How does a small protein hold on to a surface where greasy side chains on strands lie beside loops full of aromatic, polar and charged groups? Burying the former pays, while stripping water from a charge has a cost. That was the problem posed by an ADP-ribose pyrophosphatase family protein from Clostridia.

The target sequence, possibly one domain of the protein, was: MQEVNYVKYIRDRVGHDPINLTGVNMLIINENNQVLLQKRGTFPFKWGLIGGITELGESLEQTAVREAKEETGLNIKELTLLGTTSGEKCYMEHPNGDKVYFITVGYFTRNFKGVLKIDNFETKELKFFTYEELPDNIPNSHRIMIDKYYNGGACK

The starting minibinder, 88 residues long, was: MEVTVEPQKISDDLFWINLELIDEKGKITYYKIRLIKQDDGTFKATIYEFLYSDDFSFYLYLKTRDVTFDPTDEGLRKLGKKIAKELQ

Predicted complex (target, then binder):
């Protein structure tokens, strides 16, 4: 995690004014057709996809690879675009007054290497789940992307 | 204002402190402090505000400062409480 990242850079310049933030979420799918989720170590302790915000000058693929490495220790070899979300429905206001419209790009991959490593600060647990046994406490935007993969023909 | 401090030891050179500040209206603000040992043996603390949303959660950098603490659970909790007072 960088001390001065894009979010810091832009907030120093525009304060709380509305901004667009682009991020990547990815489904990492193992040989048993299970999806990797991470459980957050802070409230609300939800399970979610691996991902994060794109930095200045980063491609979306570079964001995916970097976030996977940082959050899981895995080295992603291939990515396939699954879908995007954007627009008015992706608006939110943080408690500190920061206003944001998220632009989310979803990927999946079945081609990765390495051994899972947990960042005990950001991620309490990393686990592969079958689709039928997904935990109930997944953010809706992440669940929509998971459903798209398993119900939309990308799953083979 | 209520303060919850949850320290984590990653290694002898790397610690995290999780802060939860709850104001009188019940509004919760989350901070994280990364403690990294420098080449000269001293520690620097990088303080972030944690911003949660269903779409993405991320850290907003606030500041970096030098710190001194006992590298024990009690010492980390004491440091976290000190920094929490400064953030109020």
């Amino acid at each position: 995690m960088q001390e001065v990242n894009y979010v810091k850079y832009i907030r120093d310049r525009v304060g709380h004014d509305p901004i667009n933030l682009t991020g990547v979420n990815m489904l990492i799918i193992n040989e048993n057709n299970q999806v990797l989720l991470q459980k957050r170590g802070t409230f609300p302790f939800k399970w979610g996809l691996i991902g994060g915000i794109t930095e200045l000058g980063e491609s979306l693929e570079q964001t995916a690879v970097r976030e996977a490495k940082e959050e899981t220790g895995l080295n992603i070899k291939e990515l396939t675009l699954l879908g995007t979300t954007s627009g008015e429905k992706c608006y939110m206001e943080h408690p500190n007054g920061d206003k944001v419209y998220f632009i989310t790009v979803g990927y999946f991959t079945r081609n990765f290497k390495g051994v899972l490593k947990i960042d005990n600060f950001e991620t309490k647990e990393l686990k592969f789940f079958t689709y039928e046994e997904l935990p109930d406490n997944i953010p809706n935007s992440h669940r929509i992307m998971i459903d798209k993969y398993y119900n939309g023909g990308a799953c083979k | 204002m209520e303060v919850t401090v949850e320290p984590q030891k990653i290694s002898d050179d790397l610690f995290w402190i999780n802060l939860e500040l709850i104001d009188e209206k019940g509004k919760i603000t989350y901070y994280k402090i990364r403690l990294i040992k420098q080449d000269d043996g001293t520690f620097k603390a990088t303080i972030y505000e944690f911003l949660y949303s269903d779409d993405f959660s991320f850290y907003l950098y606030l500041k970096t400062r030098d710190v001194t603490f006992d590298p024990t659970d009690e010492g980390l909790r004491k440091l976290g409480k000190k920094i929490a007072k400064e953030l109020q």

The structures, and every verdict on whether binding rose, fell or held steady, came from computation rather than measurement. Each candidate carried mutations in the binder and was compared with the parent sequence, the best design up to that point.

The first candidate was Q8I/Y30R. Q8, on strand 1, only grazed target N120 and F121, while Y30, on strand 3, rested against target F43. Computed binding went down sharply, and no reliable bound arrangement emerged. Losing an aromatic pairing may have been responsible, but the mutations were not tested separately.

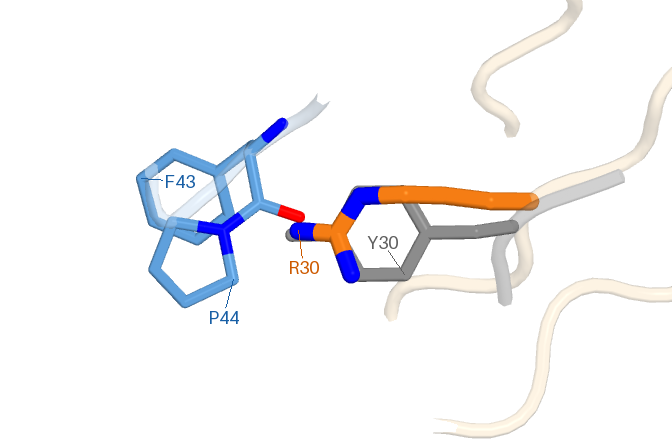
Y30R is shown near target F43 and P44, with the old side chain gray, the new one orange and target residues blue. Only one of the repeated predictions is pictured each time, with dashes for its possible hydrogen bonds; the description keeps to bonds found in a majority of the models.

E49D shortened a strand 4 glutamate that lay against target N96 and hydrogen-bonded to it. Predicted binding was reduced, and the binder could not be placed with confidence. Since the charge was unchanged, reach probably mattered.

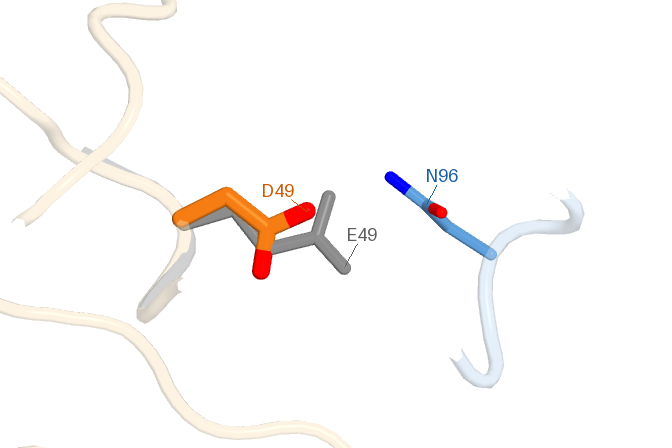
E49D is laid onto the parent's pose beside target N96.

F56Q replaced a loop phenylalanine nestled among target G23, V24, N25, G52, I53, F102 and T104. It was predicted to be severely damaging. No convincing complex formed, presumably because a polar amide was a poor substitute for a ring in this largely nonpolar pocket.

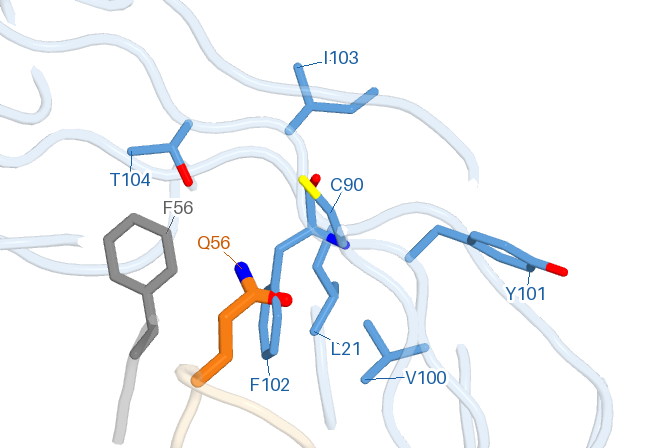
F56Q is overlaid on the parent's pose, with target residues including L21, F102 and T104.

Next, K27E reversed the charge of a strand 3 lysine that touched target P95 and hydrogen-bonded to its backbone. Predicted binding was essentially unchanged, and the parent sequence was kept. E27 had no lasting contact, but binder Y48 met target F121 and binder Y59 hydrogen-bonded to target T42. The lysine's bond seemed either minor or readily compensated.

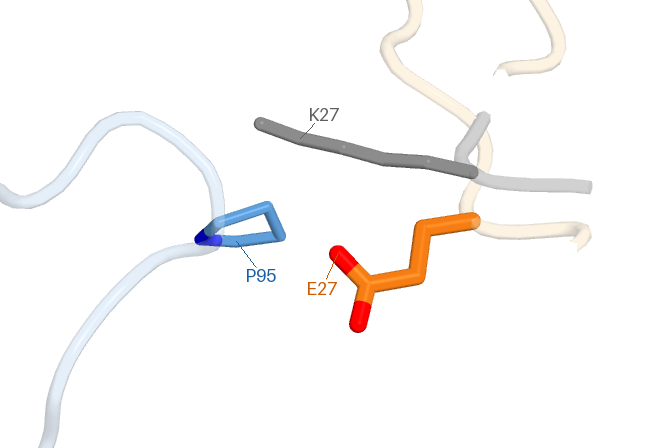
K27E is shown with target P95.

In I17L/L60E, I17 on strand 2 had no regular partner, whereas L60 on strand 5 leaned on V7 and K8 of a target helix. Computed binding fell steeply, leaving no trustworthy pose. A carboxylate on a nonpolar contact was the likelier culprit, though an effect of I17L on the fold could not be excluded.

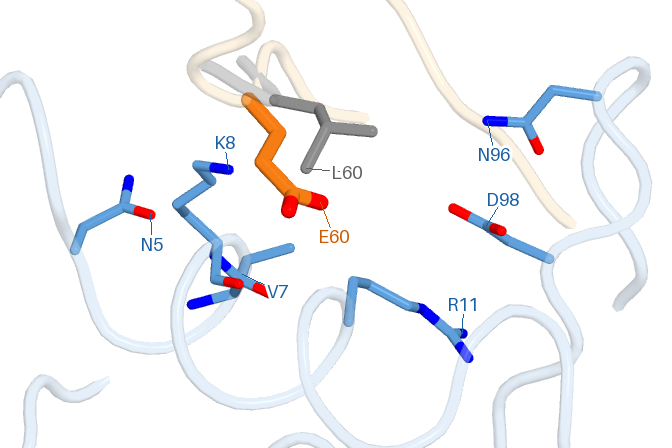
L60E is superimposed on the parent's pose near target N5, V7, K8 and R11.

L51F enlarged a strand 4 leucine that sat against target H94. Predicted binding was greatly reduced. The binder's position became uncertain, which suggested that a rigid ring suited this spot less well than leucine.

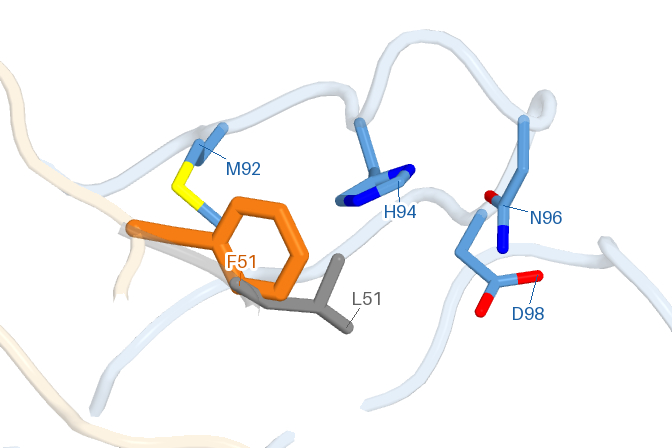
L51F is shown among target M92, H94, N96 and D98.

One position along, Y52Q removed a tyrosine lying against target R40 and P44. This was predicted to be damaging, and no dependable complex was found. Glutamine probably lacked the broad face that a ring offers to proline and arginine.

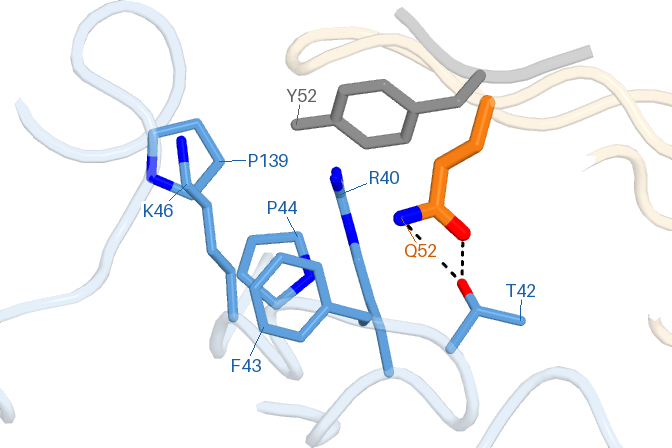
Y52Q is shown with target residues including R40, P44 and K46.

E20K changed a strand 2 glutamate that had no persistent contact with the target. Computed binding went up, and this candidate became the parent sequence. K20 lay on target F43, binder T4 reached the same ring, and binder E6 met target F43 and F45. Meanwhile, binder K27 lost its bond to target P95, and binder L60 left target V7. Lysine's long chain and positive tip both suit an aromatic face, and may have helped seat this edge of the sheet.

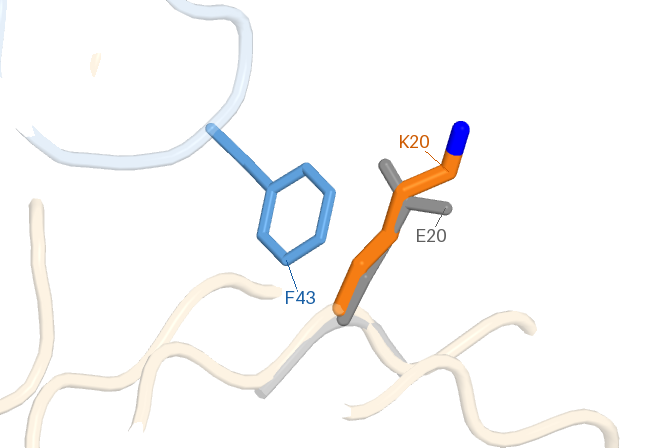
E20K is shown by target F43, with the old binder laid onto the new pose.

Y59P put proline in place of a strand 5 tyrosine that contacted target T42, F121 and E122. The mutation was predicted to be tolerated, with about the same binding, and was not carried forward. P59 kept only target F121. Binder N18 gained target F45 and binder S53 replaced D55 against target F102, while binder E49 lost its bond to target N96. Gains and losses perhaps cancelled.

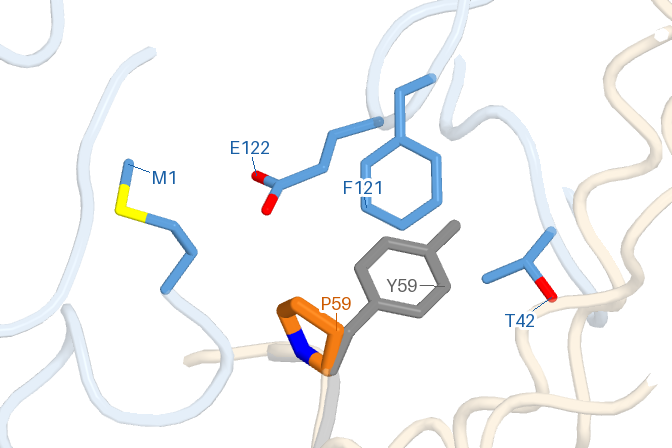
Y59P is shown with target M1, T42, F121 and E122.

W16F/T29F altered a strand 2 tryptophan resting on target N120 and F121, and a strand 3 threonine that just brushed target P95. Predicted binding was improved, and both mutations entered the parent sequence. F16 retained the tryptophan's partners, and F29 covered target P95 and N96. Binder I10 and R34 also reached target N120 and F121, respectively. A ring against proline was a plausible gain, although the pair left the credit unassigned.

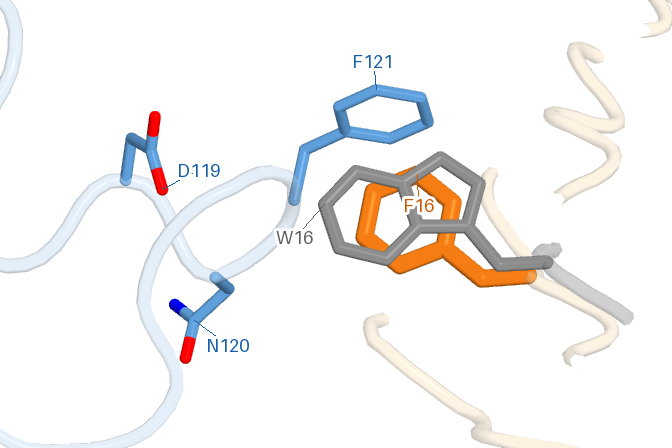
W16F is shown beside target D119, N120 and F121.

Then came L51F/S57I. By now L51 only skimmed target N96 and D98, and S57, on strand 5, lightly touched target R40 and E122. Computed binding went down. F51 engaged target H94 and N96, and I57 met target R40, but among other shifts, binder R34 and Y59 lost target F121 and T42, respectively. The contacts did not clearly explain the result, though it agreed with the earlier L51F candidate.

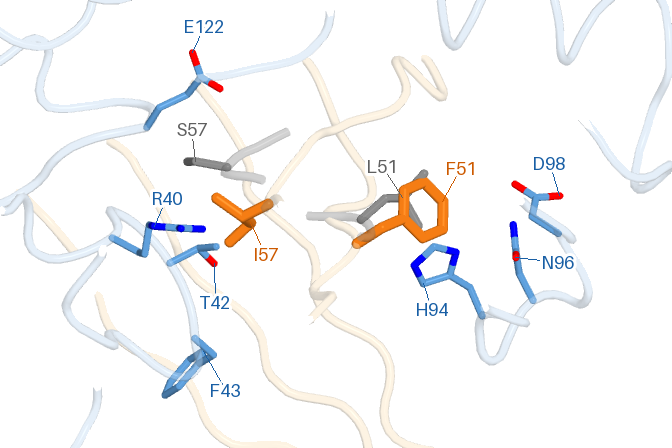
L51F/S57I is shown with target residues including R40, H94, N96 and E122.

E6F replaced the strand 1 glutamate lying across target F43 and F45. It was predicted to be highly damaging. F6 ended up at target F121 instead, while binder F29 lost target N96 and binder Y59 lost target E122. The added ring apparently disturbed the seating of the sheet.

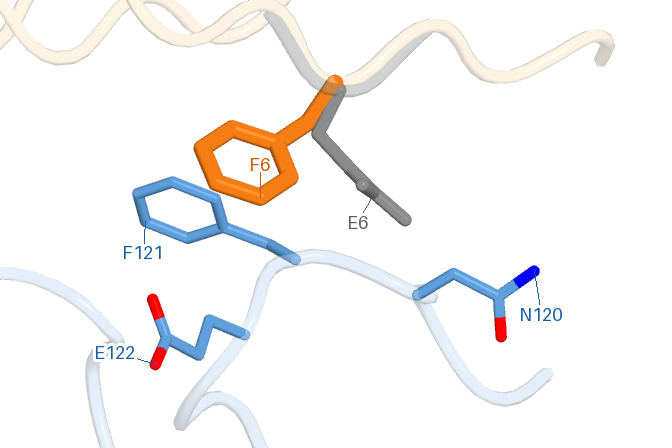
E6F is shown near target N120, F121 and E122, with the old binder laid onto the new pose.

F29I exchanged the ring covering target P95 and N96 for a branched side chain. Predicted binding was much reduced. I29 scarcely reached target P95, and a new hydrogen bond from binder D55 to target S141 did not compensate. Like the original threonine, isoleucine probably lacked the reach and flat surface to cover this loop.

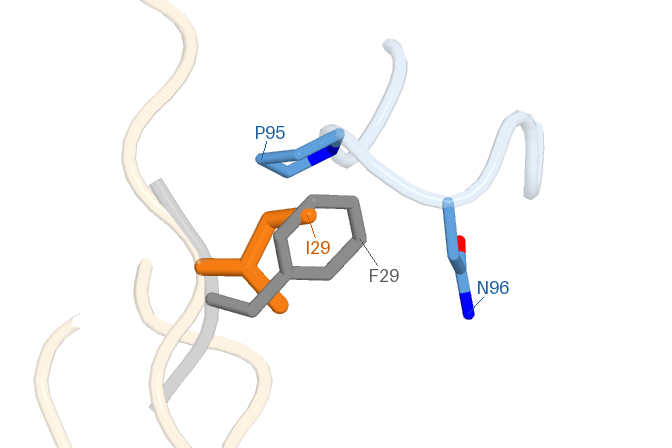
F29I is shown with target P95 and N96.

F50I/Y59P changed a strand 4 phenylalanine touching target T42, along with the tyrosine on target T42, F121 and E122. The pair was predicted to be advantageous and joined the parent sequence. I50 kept target T42, and P59 contacted target M1 and F121. Binder K32 took over from N18 at target T42, binder S53 met target F102, and binder D55 bonded to target S141, although binder R34 left target F121. Smaller side chains may have let the sheet settle differently. Y59P alone had been neutral, but in another parent sequence, so F50I could not take sole credit.

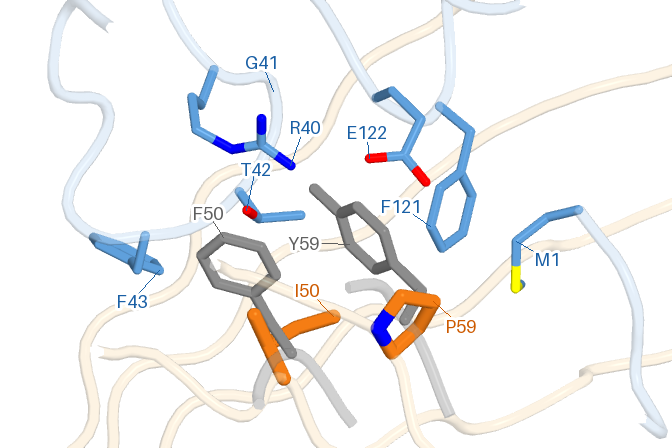
F50I/Y59P is shown with target residues including M1, T42, F121 and E122.

E6K reversed the charge of the glutamate against target F43 and F45. Computed binding dropped heavily, with no credible pose remaining. Since phenylalanine had also fared badly, glutamate's charge or shape seemed important, perhaps because target K124 lay nearby.

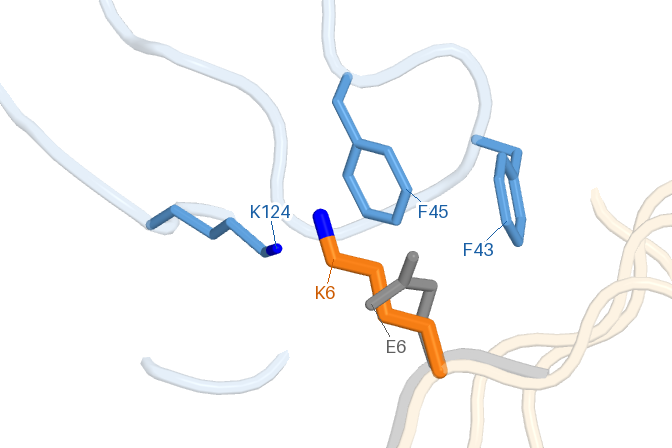
E6K is laid onto the parent's pose near target F43, F45 and K124.

The best design overall carried W16F/E20K/T29F/F50I/Y59P. Its predicted binding was far better than that of the start, and its interface was modelled with confidence.

Its sequence was: MEVTVEPQKISDDLFFINLKLIDEKGKIFYYKIRLIKQDDGTFKATIYEILYSDDFSFPLYLKTRDVTFDPTDEGLRKLGKKIAKELQ

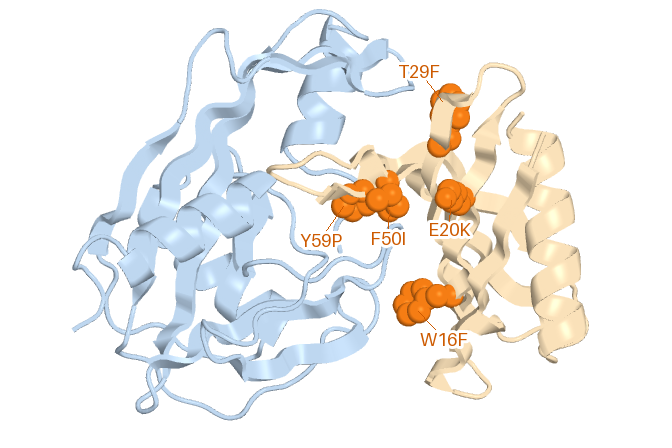
The whole final complex is shown with the target pale blue, the binder pale orange and side chains that differ from the start as orange spheres.

So what did this target want? The predictions favored an aromatic anchor, binder F56, in the pocket formed by the target's strands, with nonpolar F58 alongside, although that neighbor was never varied. They favored rings against the target's loop prolines, binder F29 on target P95 and binder Y52 on target P44, and a full-length glutamate at binder position 49 to reach target N96. Around target F43 and F45, the preferred binder residues were lysine at 20 and glutamate at 6. Binder Y30 and L60 looked worth keeping, and I50 with P59 worth adopting, on the evidence of paired mutations, while position 27 was more forgiving. The predictions argued against making the anchor polar, shortening position 49, removing the ring at 29 or 52, and placing phenylalanine at 6 or 51 or lysine at 6.